# Shaping an antibody interface against CqsS

The target is the CAI-1 autoinducer sensor kinase/phosphatase CqsS from Desulfovibrionaceae, possibly a single domain of it. The binding site combines a helical face, rich in charged residues around a hydrophobic patch, with neighbouring loops.

Target sequence: MRFLIVDDDESIHLFMQVILAPYGECATASTGERAVEMFARARDEGRPFDVVLMDILMPGMDGHQAAELMRAREMEDGVAEADSFKLAMITCVVDDTSVDKAFFNTRACIYIVKPLDRHKVVSELREHFII

Starting antibody Fv: VH: EVQLVQSGAEVKKPGESLKISCKGSGYTSTYGSIAWVRQMPGKGLEWMGMILPEFSYTRYSPSFQGQVTISADKSITTAYLQWSSLKASDTAMYYCARSSEEDPTAIEYWGQGTLVTVSS VL: DIVMTQTPLSSPVTLGQPASISCRSSQSLLHSNSNNYLSWLQQRPGQPPRLLIYKASNRASGVPDRFSGSGAGTDFTLKISRVEAEDVGVYYCMQVLQYPYTFGGGTKVEIK

Modelled complex:
């Protein structure tokens, strides 16, 4: 299983890499722009990411826009919904309006609210059949 | 070594179209965002917009939205800035710039500039 | 759009003396990751811009250590500890927190 961890905070990269190491290989990106390029490249190389963990708040391109571009790339490639990547959004915000909009626009499986801890992350991902 | 080489200077009349280019070389594994920056004679720098070539994703400054078209051909690592109908006020130096692979907010690489002169 | 305001407009400096350039943004450039998304560019006469400083205080590759950036939030400073003849040019601050990216009006550094 291949994970793409997208967060502008490198400490989140290290934390998530340790937690997810038993479940597969991880790659990291610090911006939305970098993340979408890595996502596209992985598809071009025949080694697509299975799971994207996406922070919402990032400089420049935010996590919503990045996720939408990733979804558009799969649609362009003719990927069926059943074979599409799993998306977990990471947020500091618990506003109901913001969450509803993100679900509709990104087709995220779950939202994980910061601060993060190992048990919370693993249990959320398992509960939604991502790992 | 990353390099951005722009097309040569242009002398045009109002109403003519123009497409200038920015060809990149020396990339290892990333495409980065490509930005266009205007500098009117004796004036400062103005960010016009950017393109993420892999997705043809563009963002324009409001002042330039609808005034120019930014595009790219990733197969030849080239970005373009295009006008459908030039105005005398389009006379300026135009730079392309590329972000680093690791951080799109670090605008690390700059082309040599393309001088566009629009006069009747 | 985030408005960037630079002072002074012109900074004539004696060779070997320090120079200091201020930049103020209309909104905080501090992101929740604790980075300030402010860059400094140098444009020598007849040349394209060159990145000097990114994220307020990080020197770009090949930039001499006489250049330093500081500040946070809405107020930023570029310092040249000892101005050399090659430092003549116009210096711009640029916010890269959100699109559209925007520049300050520029500060001309010249030798008097």
């Amino acid at each position: 299983m291949r994970f793409l961890i997208v967060d502008d905070d490198e400490s989140i990269h290290l934390f998530m890499q340790v937690i997810l190491a038993p479940y597969g290989e991880c790659a990291t990106a610090s911006t939305g722009e970098r993340a979408v390029e890595m996502f596209a490249r992985a598809r071009d190389e025949g080694r697509p990411f299975d799971v994207v963990l996406m922070d919402i708040l990032m400089p420049g391109m935010d996590g919503h826009q990045a996720a939408e571009l990733m979804r558009a790339r799969e649609m362009e490639d003719g990927v069926a919904e059943a074979d599409s990547f799993k998306l977990a959004m990471i947020t500091c915000v618990v506003d109901d309006t913001s969450v509803d909009k993100a679900f509709f626009n990104t087709r995220a499986c779950i939202y994980i609210v910061k601060p993060l801890d190992r048990h919370k992350v693993v249990s959320e991902l398992r509960e939604h059949f991502i790992i | 070594e990353v390099q951005l080489v722009q097309s040569g200077a242009e002398v045009k009349k109002p109403g003519e179209s123009l497409k200038i280019s920015c060809k990149g070389s020396g990339y290892t594994s990333t495409y980065g965002s490509i930005a266009w920056v205007r500098q009117m004679p004796g004036k400062g720098l103005e960010w016009m917009g950017m393109i993420l070539p892999e997705f043809s994703y563009t963002r324009y400054s409001p002042s330039f939205q609808g005034q120019v078209t930014i595009s790219a051909d990733k197969s030849i690592t080239t970005a373009y800035l295009q006008w459908s109908s030039l105005k005398a006020s389009d006379t300026a130096m135009y730079y392309c710039a590329r972000s680093s692979e690791e951080d799109p907010t670090a605008i690390e690489y700059w082309g040599q500039g393309t001088l566009v002169t629009v006069s009747s | 759009d985030i408005v960037m305001t630079q002072t002074p407009l012109s900074s004539p400096v004696t060779l070997g003396q320090p120079a200091s350039i201020s930049c103020r943004s209309s909104q905080s450039l501090l992101h929740s990751n604790s980075n300030n998304y402010l860059s400094w560019l140098q444009q020598r006469p007849g040349q394209p811009p060159r990145l000097l400083i990114y994220k307020a205080s990080n020197r770009a590759s090949g930039v001499p250590d006489r250049f330093s950036g500081s500040g946070a939030g809405t107020d930023f400073t570029l310092k040249i500890s000892r101005v050399e003849a090659e430092d003549v040019g116009v210096y711009y601050c640029m916010q890269v927190l959100q699109y559209p990216y925007t520049f300050g009006g520029g500060t001309k550094v010249e030798i008097k």

All structures and binding effects described here are computed predictions, not measurements. Binder residues carry H: for the heavy chain or L: for the light chain, target residues have no prefix, and numbering is sequential along each chain. Each step applies swaps to the best design so far, called the reference.

## Step 1. H:p.Phe55Tyr and L:p.Tyr99Ala

H:Phe55 rests against Val36, Ala40 and Leu69, while L:Tyr99 hydrogen-bonds to Glu33 and lies against Gly60. The binder bearing these swaps is predicted to engage the target far less tightly than the starting design, which remains the reference.

No reliable bound arrangement emerges. A hydroxyl may be costly to bury in the hydrophobic patch, and alanine can supply neither tyrosine's ring nor its hydrogen bond.

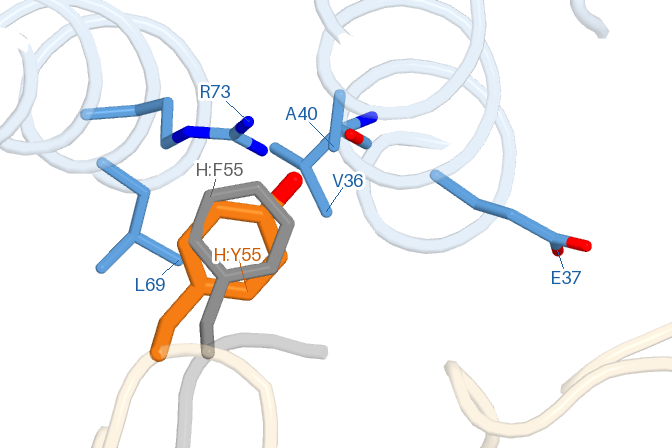
H:p.Phe55Tyr near Val36, Ala40 and Leu69, with the old side chain gray, the new one orange and target residues blue. Only one of the repeated predictions is pictured each time, with dashes for its possible hydrogen bonds; the text follows the consensus of the predictions, so the two can differ.

## Step 2. L:p.Tyr37Ile and L:p.Tyr99Phe

L:Tyr37 touches Pro59, and L:Tyr99 bonds to Glu33. In the model, the pair appears to impair binding severely and is dropped.

The complex cannot be placed with confidence. Both swaps tried at L:99 remove the hydroxyl, which suggests that the Glu33 bond matters, although losing the ring beside Pro59 could also be responsible.

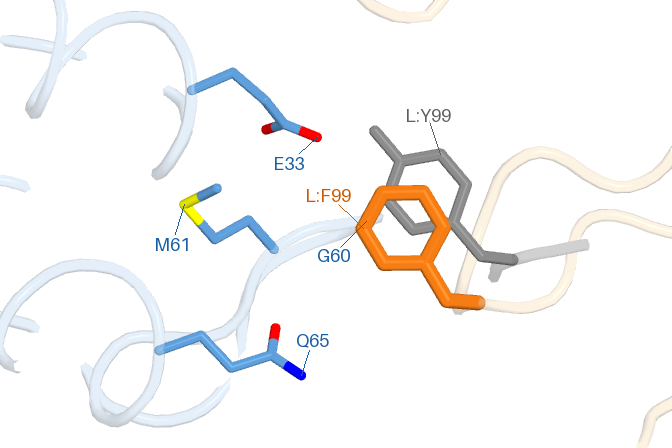
L:p.Tyr99Phe beside target Glu33, Gly60, Met61 and Gln65.

## Step 3. H:p.Tyr31Lys and H:p.Glu101Tyr

H:Tyr31 leans on Glu37, while H:Glu101 only grazes Arg34. The model's output is greatly impaired binding, so the reference stands.

There is no dependable structure to inspect. Lysine might suit Glu37 but be repelled by Arg34 and Arg41, and the second swap replaces a negative charge near Arg34 with a bulky ring.

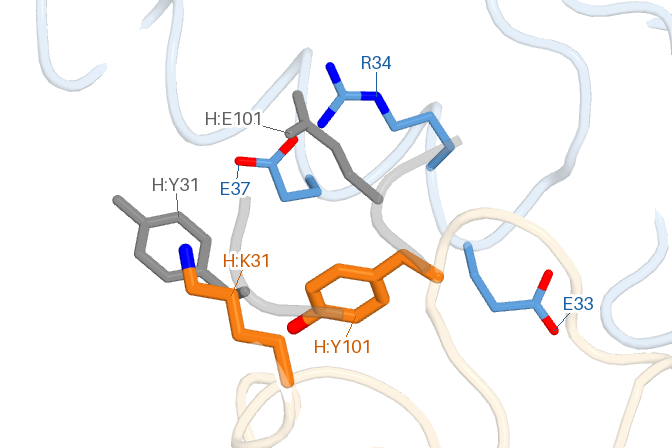
H:p.Tyr31Lys and H:p.Glu101Tyr with target Glu33, Arg34 and Glu37.

## Step 4. L:p.Asn33Gly and L:p.Gln98Lys

L:Asn33 touches and hydrogen-bonds to Asp8, whereas L:Gln98 has no lasting target contact. The variant gains substantially in predicted affinity and becomes the reference.

Neither new residue holds the target steadily, but their surroundings change. L:Ser32 now hydrogen-bonds to Asp8, L:Asn35 bonds to that residue's backbone, and H:Pro104 reaches Arg34, while H:Thr105 and L:His31 leave Pro59. Glycine's flexibility may let the loop settle around Asp8, though the lysine could also contribute.

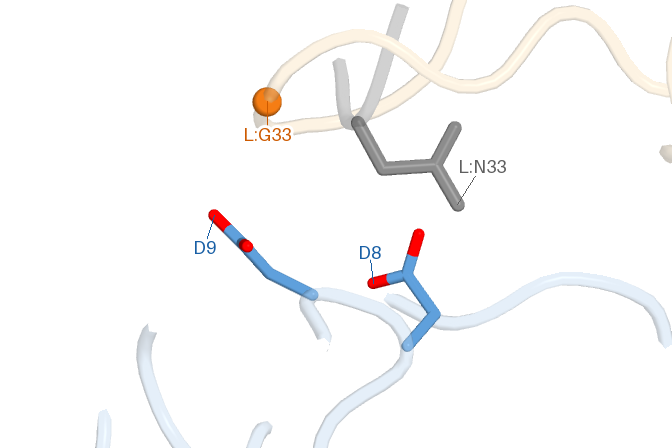
L:p.Asn33Gly near target Asp8 and Asp9.

## Step 5. H:p.Pro104Ala and H:p.Ala106Ile

H:Pro104 sits against Thr31 and Arg34, and H:Ala106 makes no persistent contact. With these swaps, the binder is predicted to engage the target more tightly than the reference does, and both are kept.

H:Ala104 meets Thr31 and Glu33, H:Thr105 regains Pro59, and H:Ile106 still lacks a steady partner. Releasing proline's constraint, adding isoleucine's bulk, or both may reposition the loop.

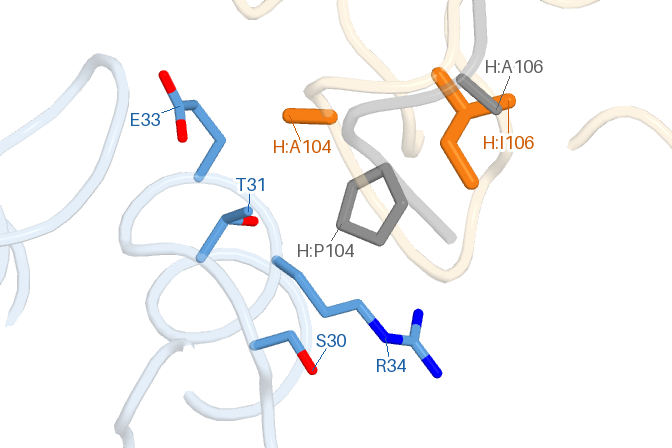
H:p.Pro104Ala and H:p.Ala106Ile with target Ser30, Thr31, Glu33 and Arg34.

## Step 6. H:p.Tyr31Asn and H:p.Leu52Tyr

H:Tyr31 now contacts Glu37 and Arg41, and H:Leu52 lies against Glu33 and Glu37. The swaps appear to impair modelled binding sharply, and neither is retained.

The prediction settles on no trustworthy complex. Tyrosine may be too large for leucine's space, while asparagine gives up aromatic surface without adding charge.

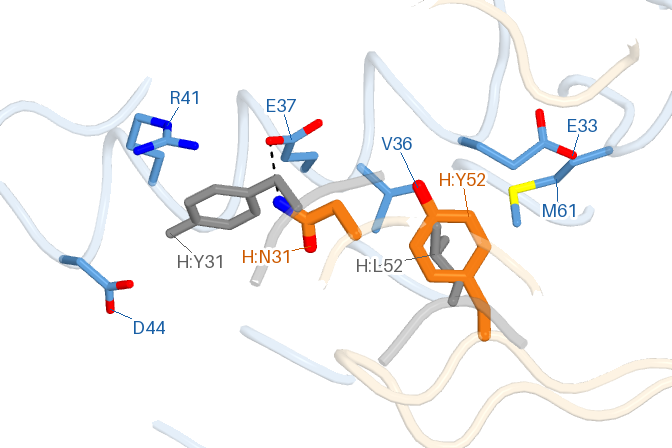
H:p.Tyr31Asn and H:p.Leu52Tyr near target Glu33, Glu37 and Arg41.

## Step 7. H:p.Tyr31Asp and H:p.Phe55Val

H:Tyr31 touches Glu37 and Arg41, while H:Phe55 covers Val36, Ala40 and Leu69. The model reports essentially unaltered binding, and the reference stays.

H:Asp31 forms salt bridges with Arg34 and Arg41, despite lying against the like-charged Glu37. H:Val55 reaches only Val36, and H:Glu54 abandons Ala40 and its Arg73 salt bridge for one with Arg41. Better charge pairing may offset poorer hydrophobic packing.

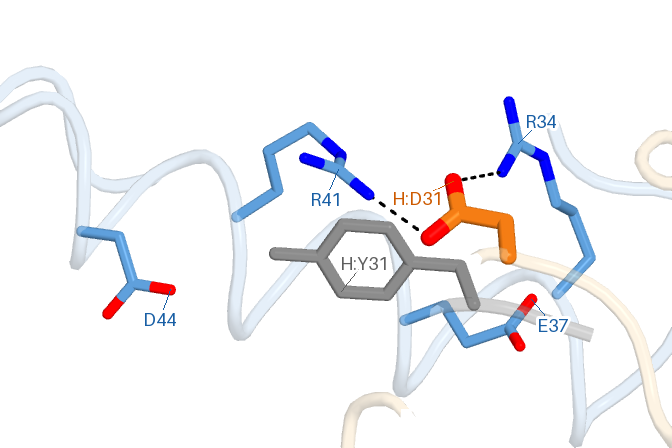
H:p.Tyr31Asp among target Arg34, Glu37, Arg41 and Asp44.

## Step 8. H:p.Tyr31Asp and L:p.His31Leu

H:Tyr31 again starts against Glu37 and Arg41. L:His31 hydrogen-bonds to Asp8 and touches Leu57 and Met58. This variant gains predicted affinity and becomes the reference.

H:Asp31 bridges to Arg34 and Arg41, this time with H:Phe55 intact. L:Leu31 forfeits the hydrogen bond but fits against Asp8, Leu57, Met58 and Pro59. Leucine plausibly suits this largely nonpolar surface, although neither swap is tested alone.

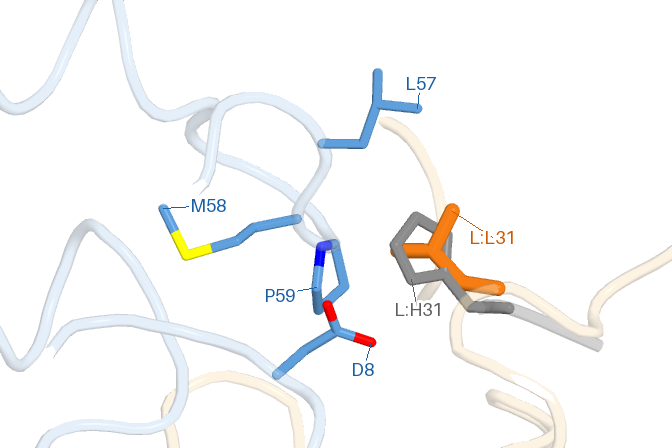
L:p.His31Leu with target Asp8, Leu57, Met58 and Pro59.

## Step 9. H:p.Asp31Ser and H:p.Asp103Asn

H:Asp31 pairs with Arg34 and Arg41 beside Glu37, and H:Asp103 brushes Ser30 and Thr31. The resulting binder is expected to engage the target about as tightly as the reference, which is retained.

H:Ser31 hydrogen-bonds to Arg41, H:Asn103 stays peripheral, and L:Tyr37 gains packing against Asp8. Relief from repulsion by Glu37 may compensate for the lost salt bridges.

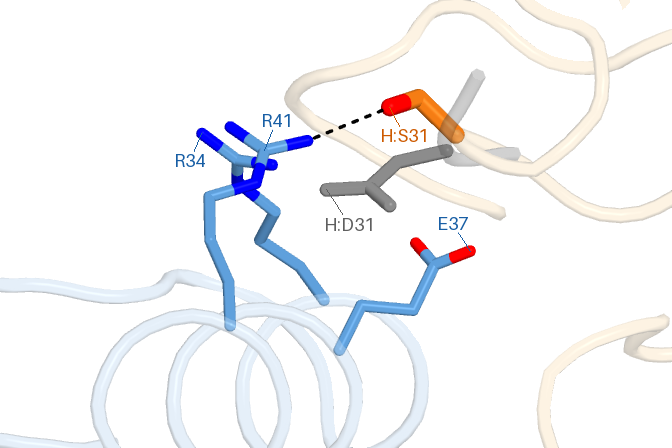
H:p.Asp31Ser near target Arg34, Glu37 and Arg41.

## Step 10. H:p.Ala104Pro and L:p.Ser32Gly

H:Ala104 contacts Thr31 and Glu33, while L:Ser32 bonds to Asp8 and touches Asp9. These swaps appear to impair computed binding greatly and are discarded.

Proline keeps alanine's partners, but L:Gly32 merely skims the two aspartates. Loss of the serine hydrogen bond is a likely cost, and proline's rigidity may add to it.

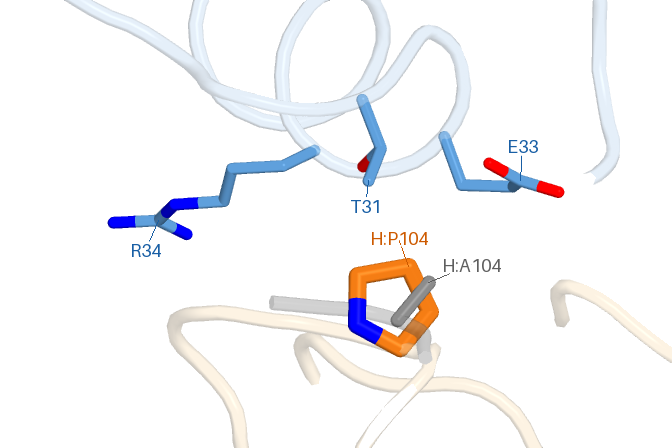
H:p.Ala104Pro beside target Thr31, Glu33 and Arg34.

## Step 11. H:p.Thr105Lys and L:p.Leu31Val

H:Thr105 rests on Pro59, and L:Leu31 spans Asp8, Leu57, Met58 and Pro59. The model returns severely impaired binding, leaving the reference unchanged.

The bound geometry is too uncertain to assign contacts. A long, charged lysine may fit poorly beside Pro59, and valine may be too short to cover the patch.

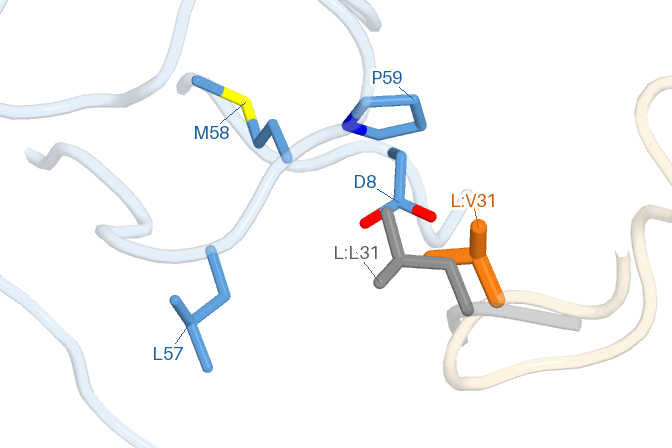
L:p.Leu31Val with target Asp8, Leu57, Met58 and Pro59.

## Step 12. H:p.Ala104Pro and L:p.Leu31His

Both swaps restore starting residues, replacing H:Ala104 at Thr31 and Glu33, and L:Leu31 at Asp8 and Leu57 to Pro59. The variant loses much of its predicted affinity and is set aside.

Proline again keeps the same partners. Histidine recovers its Asp8 hydrogen bond, but both it and H:Thr105 lose Pro59, suggesting that covering this target residue is valuable here. H:Pro104, shared with step 10, may also carry a cost that its own contacts do not reveal.

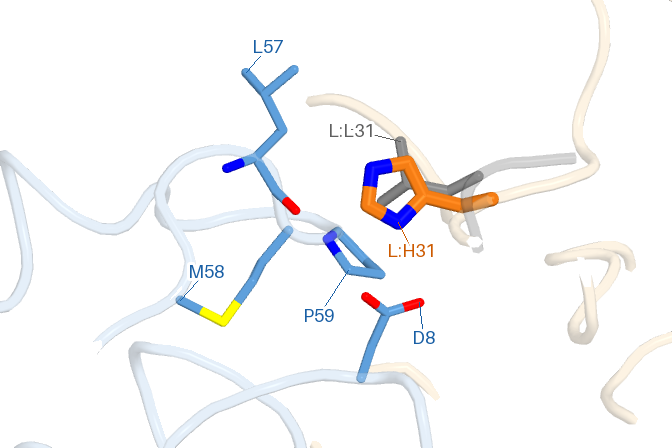
L:p.Leu31His near target Asp8, Leu57, Met58 and Pro59.

## Step 13. H:p.Thr30Ser and L:p.Asn35Gly

H:Thr30 scarcely reaches Arg41, and L:Asn35 bonds to the Asp8 backbone. The binder bearing both swaps is predicted to engage the target about as tightly as the reference does, so they are not adopted.

Neither replacement keeps a steady contact. Asp8 also loses its packing with L:Leu31 and a hydrogen bond from L:Tyr37, but L:Ser34 now touches and bonds to it, perhaps compensating.

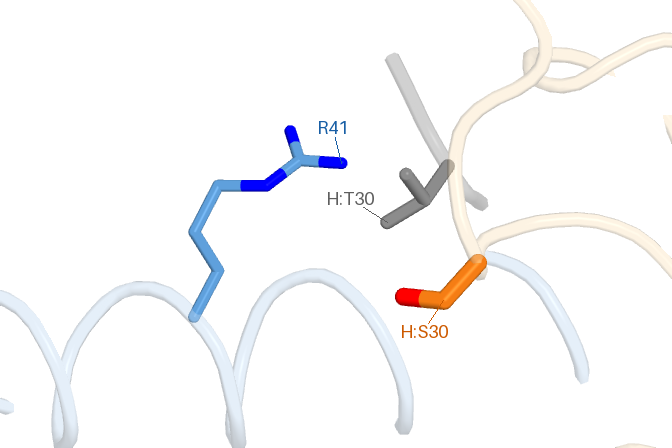
H:p.Thr30Ser near target Arg41.

## Step 14. L:p.Leu31Ile and L:p.Ser32His

L:Leu31 covers Asp8 and Leu57 to Pro59, while L:Ser32 bonds to Asp8 and touches Asp9. The pair appears to have little effect on predicted binding, and the reference holds.

L:Ile31 retains only Met58 and Pro59. L:His32 preserves the Asp8 bond and reaches Leu57 and Cys92, possibly making up for the surface its neighbour vacates.

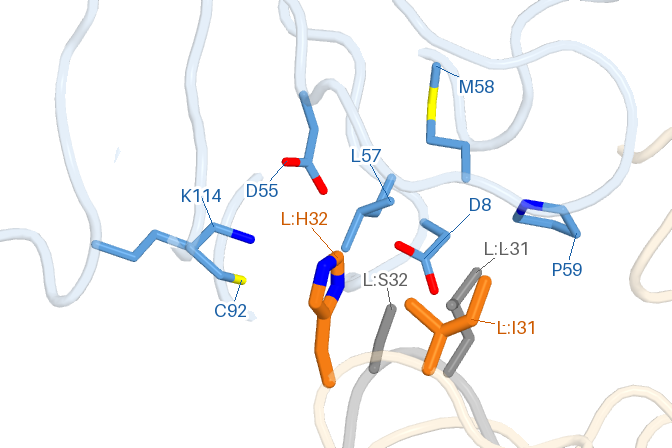
L:p.Leu31Ile and L:p.Ser32His with target Asp8, Leu57, Met58, Pro59 and Cys92.

## The resulting design

The best design comes from step 8 and is predicted to bind far better than the start, with a confidently modelled interface. It carries H:p.Tyr31Asp, H:p.Pro104Ala, H:p.Ala106Ile, L:p.His31Leu, L:p.Asn33Gly and L:p.Gln98Lys.

Final sequence: VH: EVQLVQSGAEVKKPGESLKISCKGSGYTSTDGSIAWVRQMPGKGLEWMGMILPEFSYTRYSPSFQGQVTISADKSITTAYLQWSSLKASDTAMYYCARSSEEDATIIEYWGQGTLVTVSS VL: DIVMTQTPLSSPVTLGQPASISCRSSQSLLLSGSNNYLSWLQQRPGQPPRLLIYKASNRASGVPDRFSGSGAGTDFTLKISRVEAEDVGVYYCMQVLKYPYTFGGGTKVEIK

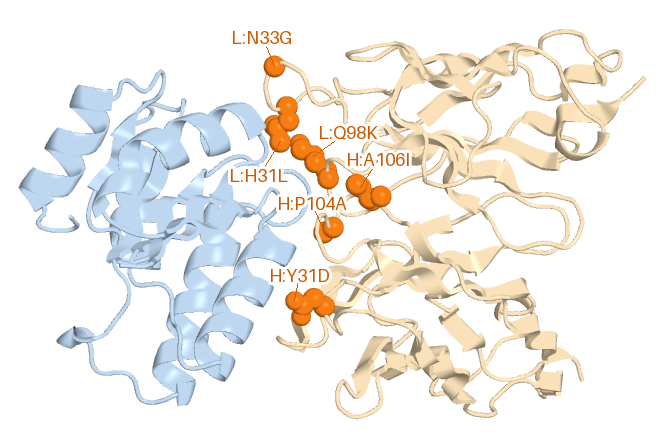
The final complex, with the target pale blue, the binder pale orange and side chains that differ from the start as orange spheres.

## What this target wants from a binder

Because every step pairs two swaps, preferences at single positions are inferences. On the helical face, the predictions favor H:Phe55 and H:Tyr57 around Leu69, H:Leu52 against Glu33 and Glu37, and L:Tyr99 with its hydroxyl available to Glu33. At H:31, aspartate complements Arg34 and Arg41, although serine appears acceptable.

Over the target loops, they favor leucine at L:31 and threonine at H:105 against Pro59, with a small alanine at H:104 beside Thr31. Asp8 calls for a hydrogen-bond donor at L:32, either serine or histidine, perhaps aided by glycine at L:33.

The predictions disfavor combinations that put lysine at H:31 or H:105, enlarge H:52, restore proline at H:104, or remove the donor at L:32 or L:99.